# Reading the interface of an ErpA minibinder

The starting design is a 92-residue minibinder that lays one of its strands alongside a strand of its target, the iron-sulfur cluster insertion protein ErpA from Alphaproteobacteria.

Target: MDTAPRLMPAAAARVAVIAARQGKPGLKLRLAVDGGGCAGFQYKFGLESDAAADDLAVETDGVTMLIDPDTLPFVAGAEVDYVEKIGAAAFEVRNPNAASGCGCGSSFSV

Starting design: DNVDFSKYRVYEALLIEKGDTFTANFYFVRGKDERELSLPVSKKMFDRMLRDAAKASSNGKKQIFDNDDDDSYIYDMHAFPAEFIYNKYIAN

This is the structural model for those sequences.
């Protein structure tokens, strides 16, 4: 039914670096969606030690990304990547469920 | 320690908010040598750093992580935004 989102290798590596800097190399990435973006929704990232029983867990290069059941329909088949451009780098969500974002680039609609 | 940070390039900043505590962590590189500087900052300075880092970013975005493990928020900045706020608020 819903395709698990993917954590791309560059993003996994970045999460591992952040977790190690926090002194907790096992921290897991939480991908969530929140209302209130200019297109109606926005992505949220969290760091957590433990998965909930009903979480979808995706592992890439030893790094776990967690998605709760309420979030999965919004991000099914999405790719969480870390994209480096000249002068900047950021996490990026490439989401096939997103129809379009607003000009701000941090929100989406379904 | 005795690190002369002027010999290093800033490549990342983590601005960390936990309750009423605000911390600026800067990460430095010189070749393969990496160093870190962690500084407490006022809320006022923290907020200014966030605004200035957003202005310095090419797309105006900041990366936020809600660290549920210790109830903090981590704002991650890379490359020029990190260097800009370090130079403006710390190095001068």
């Amino acid at each position: 039914m819903d395709t698990a989102p993917r954590l791309m290798p560059a993003a996994a590596a970045r999460v591992a670096v952040i977790a190690a800097r926090q002194g907790k190399p096992g921290l897991k990435l939480r991908l969530a969606v929140d209302g209130g973006g200019c297109a109606g929704f926005q992505y949220k990232f969290g760091l957590e030690s433990d998965a909930a029983a009903d979480d979808l867990a995706v592992e890439t290069d030893g790094v776990t990304m967690l998605i709760d059941p309420d979030t999965l329909p919004f991000v099914a088949g999405a790719e969480v990547d870390y994209v480096e451009k000249i002068g900047a780098a950021a996490f990026e969500v490439r989401n096939p469920n997103a129809a379009s974002g607003c000009g701000c680039g941090s929100s989406f609609s379904v | 320690d005795n690190v002369d940070f002027s010999k290093y390039r800033v490549y990342e900043a983590l601005l960390i908010e936990k309750g009423d505590t605000f911390t600026a962590n800067f990460y430095f590189v010189r070749g393969k040598d990496e160093r870190e500087l962690s500084l407490p900052v006022s809320k006022k300075m923290f907020d200014r750093m966030l605004r200035d880092a957003a202005k310095a970013s090419s797309n105006g975005k900041k990366q936020i992580f809600d660290n549920d493990d210790d109830d903090s928020y981590i704002y991650d900045m890379h490359a020029f935004p990190a260097e800009f706020i370090y130079n403006k608020y710390i190095a001068n």

Binder D66 and D68 make backbone hydrogen bonds to the target strand carrying F45 and L47. Binder F65 sits among the target's hydrophobic I18, L29, F45, L47 and F91. Along a target helix, binder E12 forms salt bridges with R14 and R21, while binder I74 rests against Q22.

Every structure and outcome here reflects a computed view of the interface, not a laboratory measurement. Each mutant is made from, and compared with, the best sequence so far, called the working design.

## 1. D68K

Q: What's D68K likely to do to binding?

A: Likely enhance it. This binder loop position keeps its backbone hydrogen bond with target L47 but no longer holds a negative charge beside target E48. No new salt bridge appears, so relief of repulsion is the probable reason. D68K enters the working design.

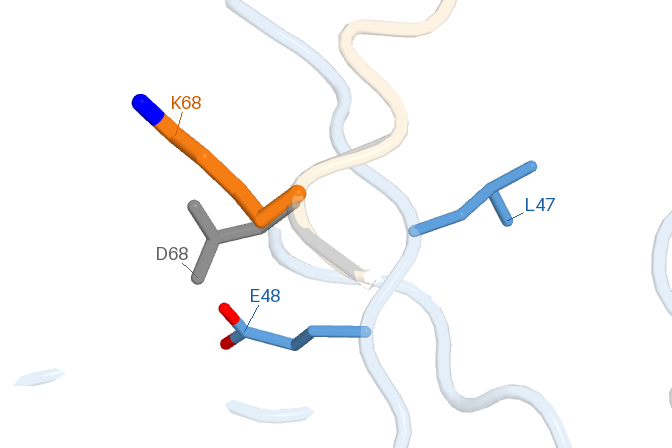
D68K is shown near target L47 and E48, with the old side chain gray, the new one orange and target residues blue. Only one of the repeated predictions is pictured each time, with dashes for its possible hydrogen bonds; the description keeps to bonds found in a majority of the models.

## 2. H78I and F80K

Q: Is it true that H78I with F80K would leave binding unaffected?

A: Yes, predicted binding is essentially unaffected. Binder loop residue 78 trades a hydrogen bond to target Y82 for nonpolar contact and still touches A89. In the binder's second helix, K80 newly reaches target G87. Gains and losses may cancel, and neither substitution is kept.

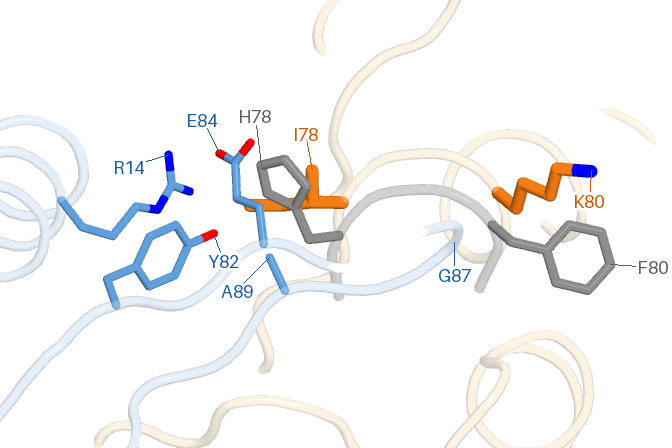
H78I and F80K are shown with target R14, Y82, E84, G87 and A89.

## 3. Y27W

Q: Is binding better after Y27W, or not?

A: Not better; it is predicted to stay about the same. Either ring, on the binder's second strand, lies against target R21, suggesting that tyrosine already offers the arginine enough flat surface. Y27 stays.

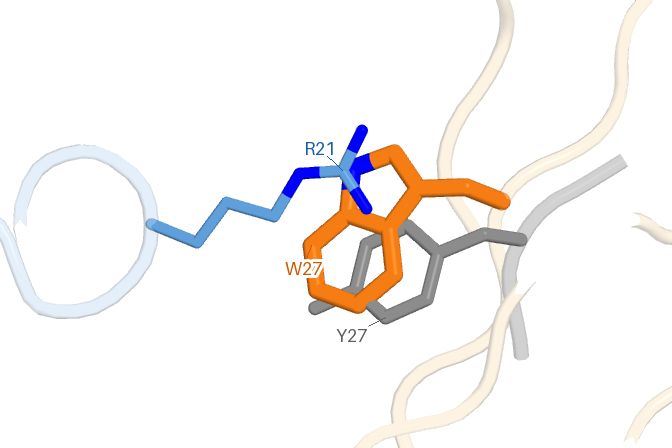
Y27W is shown beside target R21.

## 4. P81R

Q: Would P81R hurt how this binder sticks to the target?

A: Yes, it's predicted to hurt. Proline and arginine both merely graze target G87, so the contacts don't explain the loss. Proline may help shape the binder's second helix, and it is retained.

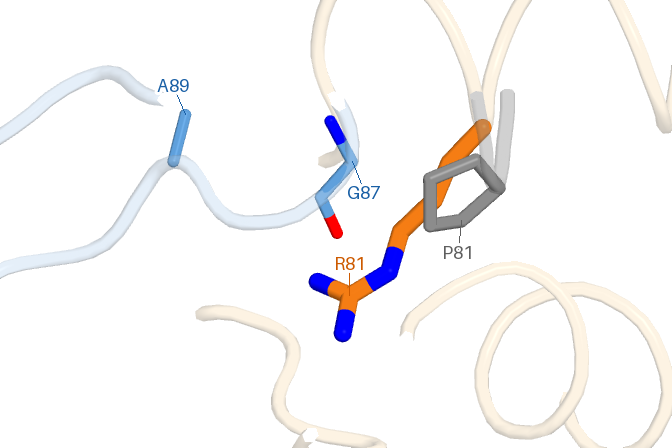
P81R is shown near target G87 and A89.

## 5. I74S

Q: What's the likely effect of I74S?

A: Likely a large loss in binding. I74, on the binder's fifth strand, leans on target Q22, whereas the serine mutant cannot be placed reliably on the target. A small polar side chain may remove both packing and support for the binder's sheet. I74 stays.

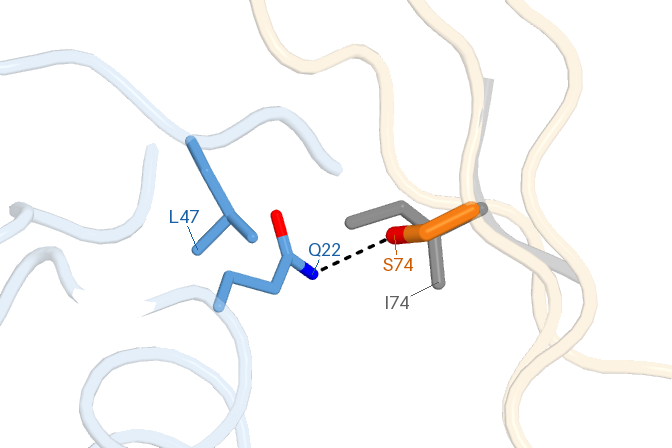
I74S is shown with target Q22 and L47.

## 6. E12D

Q: What's E12D likely to do to binding?

A: Likely enhance it greatly. On the binder's first strand, aspartate preserves the salt bridges with target R14 and R21 and also nestles against R21. Elsewhere, binder D76 meets target I18 and binder P81 meets target A88, although binder H78 loses its hydrogen bond to Y82. The shorter acid may allow a closer fit. E12D is carried forward.

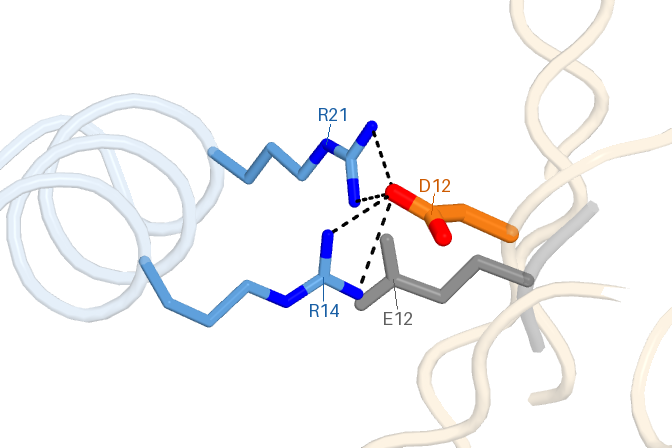
E12D is shown with target R14 and R21.

## 7. D66Y

Q: Is it true that D66Y would leave binding unaffected?

A: Yes, essentially no change is expected. Both residues pair the binder's fourth strand with target F45 and L47 through the backbone, which probably makes the side chain secondary. The working design is unchanged.

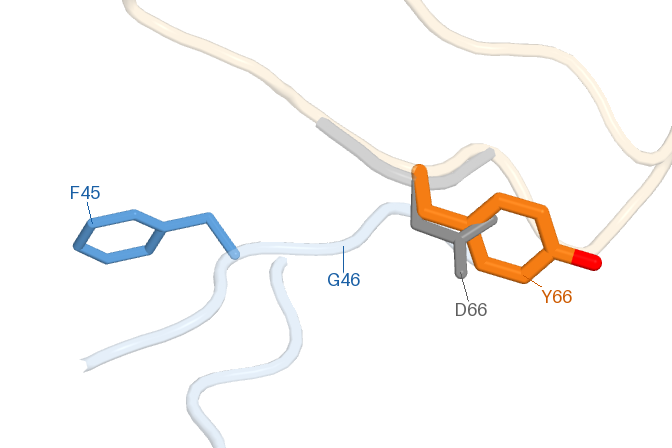
D66Y is shown alongside target F45 and G46.

## 8. Y27E, K68N and A79G

Q: Is binding better after Y27E, K68N and A79G, or not?

A: Not better; it's predicted to be worse. Binder E27 hardly reaches target R21, where the ring used to lie, and G79 gives up alanine's faint contact with target G87 and A88. Binder N68 does add a hydrogen bond to target E48. This mutant alone cannot apportion the loss, and none of its substitutions is kept.

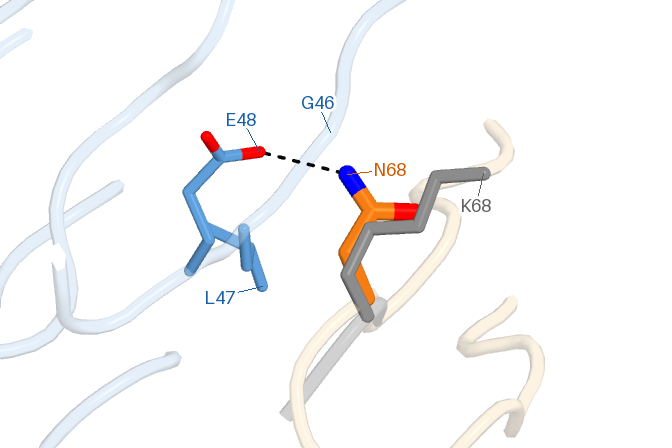
K68N is shown with target G46, L47 and E48.

## 9. Y27D

Q: Would Y27D hurt how this binder sticks to the target?

A: Yes, it's expected to hurt. Binder positions 27 and 12 both lose close packing with target R21, although binder N25 gains a hydrogen bond to it. Since tryptophan is tolerated and both acids appear in poorer mutants, an aromatic face seems to suit position 27 better than a negative charge. Y27 remains.

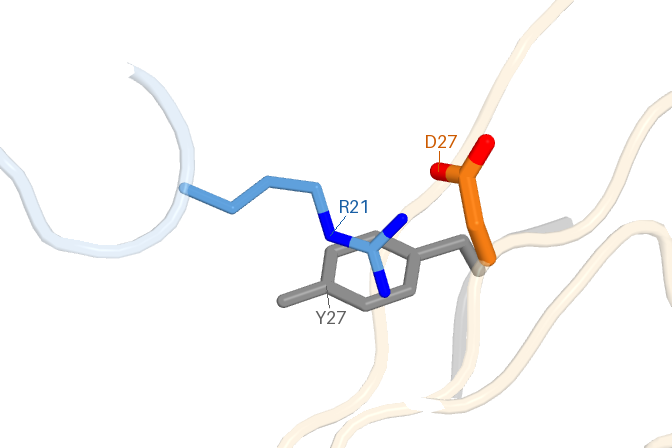
Y27D is shown beside target R21.

## 10. S57A

Q: What's the likely effect of S57A?

A: Likely no real change. Serine in this binder loop only brushes target A88, and alanine only brushes G87 and A88. Binder S58 gains a backbone hydrogen bond with target G87 while P81 loses contact with A88, with no evident net benefit. S57 stays.

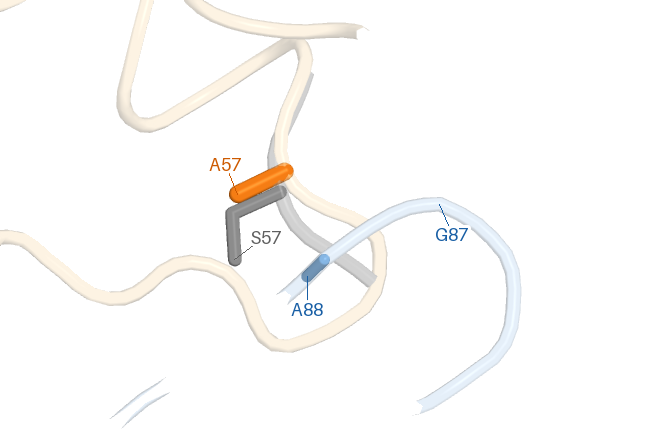
S57A is shown near target G87 and A88.

## 11. F65L and D66Y

Q: What are F65L and D66Y together likely to do to binding?

A: Likely enhance it. Binder L65 still touches target I18, L47 and F91 but lets go of L29 and F45, while Y66 maintains the strand pairing. Binder D76 gains a hydrogen bond to target Y82.

D66Y alone makes little difference on the same background, which points to F65L or the combination. Perhaps the smaller hydrophobic side chain lets its neighbors settle more comfortably. Both substitutions join the working design.

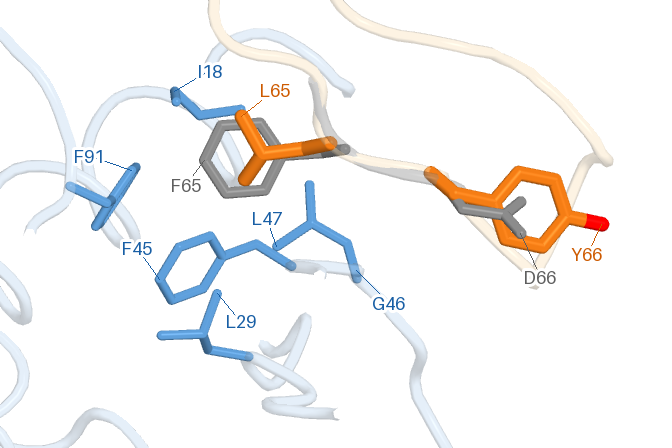
F65L and D66Y are shown with target I18, L29, F45, G46, L47 and F91.

## 12. N67H and D69L

Q: Is it true that N67H with D69L would leave binding unaffected?

A: No, predicted binding drops sharply. In the working design, N67 on the fourth strand touches target L47, while loop residue D69 forms a salt bridge with target K24 and hydrogen bonds with S49. The mutant has no dependable modelled position. Leucine cannot supply those polar interactions, and histidine may crowd the strand, but their effects aren't separated. Neither is kept.

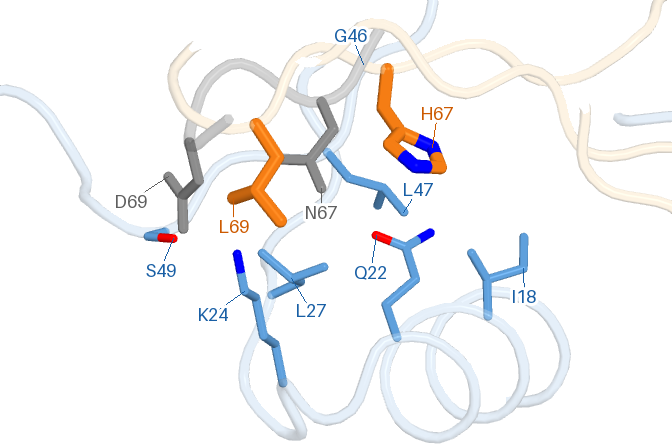
N67H and D69L are shown with target residues including K24, L27, L47 and S49.

## 13. K62V, D69S and H78G

Q: Is binding better after K62V, D69S and H78G, or not?

A: Better, yes, by prediction. All lie in binder loops, and position 62 has no stable target contact before or after. S69 replaces the salt bridge to target K24 with a hydrogen bond and releases E48 and S49. G78 gives up histidine's contacts with target Y82 and E84 and only skims A88 and A89.

Meanwhile, binder N59, K61 and D76 gain contacts with target A88, S106 and Y82, respectively. The benefit may come from this rearrangement, but no single substitution can be credited. All three are carried forward.

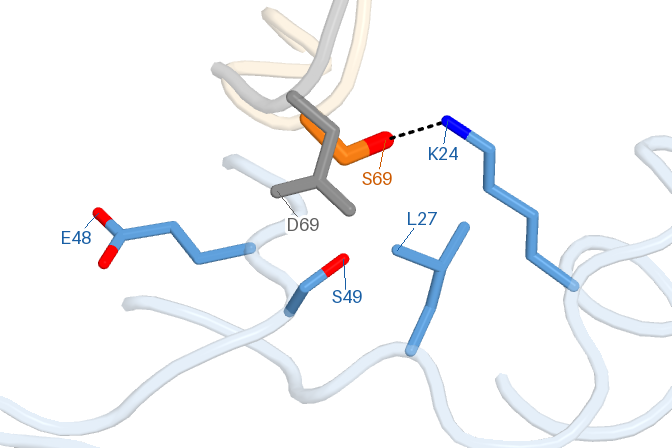
D69S is shown with target K24, L27, E48 and S49.

## 14. D12P, S57T and F80M

Q: Would D12P, S57T and F80M hurt how this binder sticks to the target?

A: Yes, they're predicted to hurt badly. Binder position 12 loses its salt bridges with target R14 and R21, and neighboring Y11 loses its hydrogen bond to R21. Binder T57 and M80 make closer contact with target G87. Replacing the acid with a strand-disrupting proline is a plausible cause, though it isn't tested alone. The working design stands.

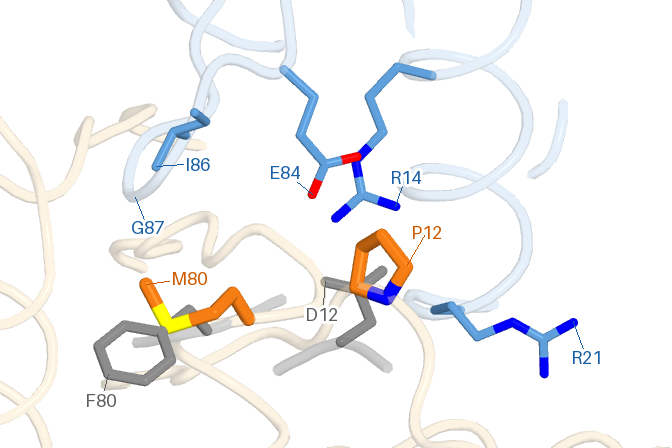
D12P and F80M are shown with target R14, R21, E84, I86 and G87.

## 15. I64Y

Q: What's the likely effect of I64Y?

A: Likely no real change. On the binder's fourth strand, isoleucine scarcely meets target F45, while tyrosine makes a hydrogen bond to target K44. That bond may do little more than replace one with water. I64 stays.

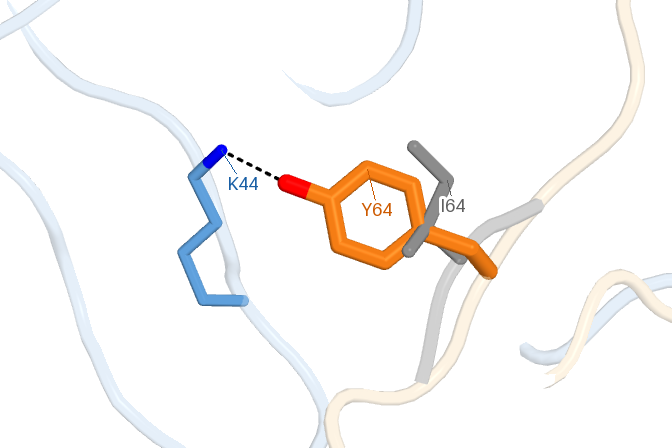
I64Y is shown beside target K44.

## 16. K61F, Q63F and P81H

Q: What are K61F, Q63F and P81H likely to do to binding?

A: Likely diminish it. Binder F61 trades a hydrogen bond with target S106 for contact with A90. Binder F63 touches target F45 and F91 but lacks glutamine's hydrogen bond to the F91 backbone. Binder H81 bonds to the target's G87 backbone, while S58 and N59 lose their hold on G87 and A88. The added rings apparently fail to repay these losses, though individual blame is unclear. None is kept.

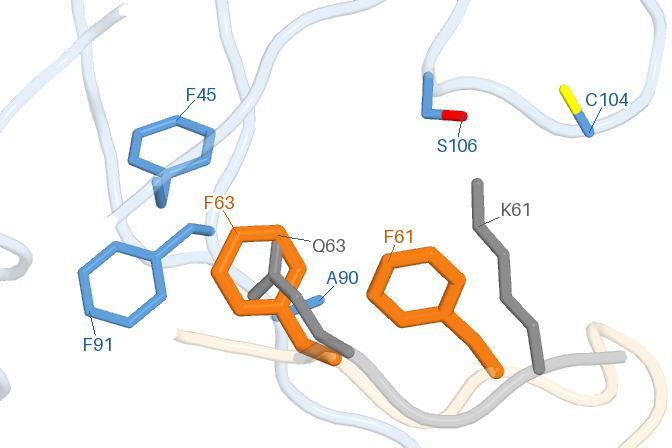
K61F and Q63F are shown with target F45, A90, F91, C104 and S106.

## What ErpA wants from a binder

The best design overall is mutant 13, which carries E12D, K62V, F65L, D66Y, D68K, D69S and H78G. Its interface is confidently modelled, and its predicted binding is far better than the starting design's.

Final design: DNVDFSKYRVYDALLIEKGDTFTANFYFVRGKDERELSLPVSKKMFDRMLRDAAKASSNGKVQILYNKSDDSYIYDMGAFPAEFIYNKYIAN

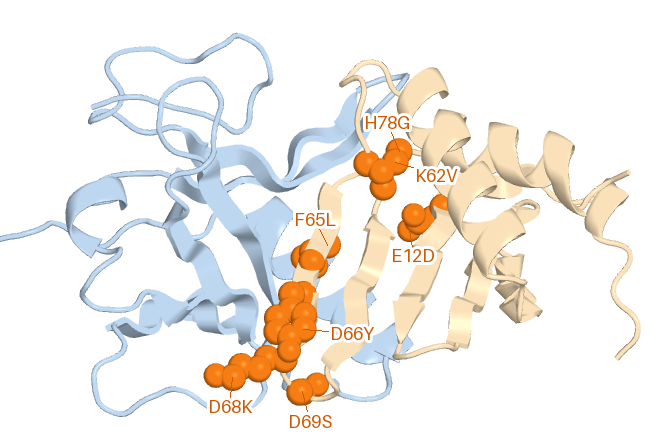
The final complex is shown with the target pale blue, the binder pale orange and side chains that differ from the start as orange spheres.

Facing the target helix, the predictions favor a short acid at binder position 12 to bridge R14 and R21, an aromatic ring at 27 against R21, and isoleucine at 74 against Q22. Binder Y11, L14 and D76 also engage these arginines, though none is varied.

Along the target's strands, they favor backbone pairing through binder positions 66 and 68, with lysine preferred to aspartate at 68, near target E48. Leucine at 65, accompanied by Y66, suits the hydrophobic patch. Less certainly, because the evidence comes from combined substitutions, they favor hydrogen-bonding side chains at 63 and 69, facing the target's F91 backbone and K24.

The predictions argue against serine at 74, an acid at 27 and arginine at 81, and advise caution with proline at 12 or N67H combined with D69L.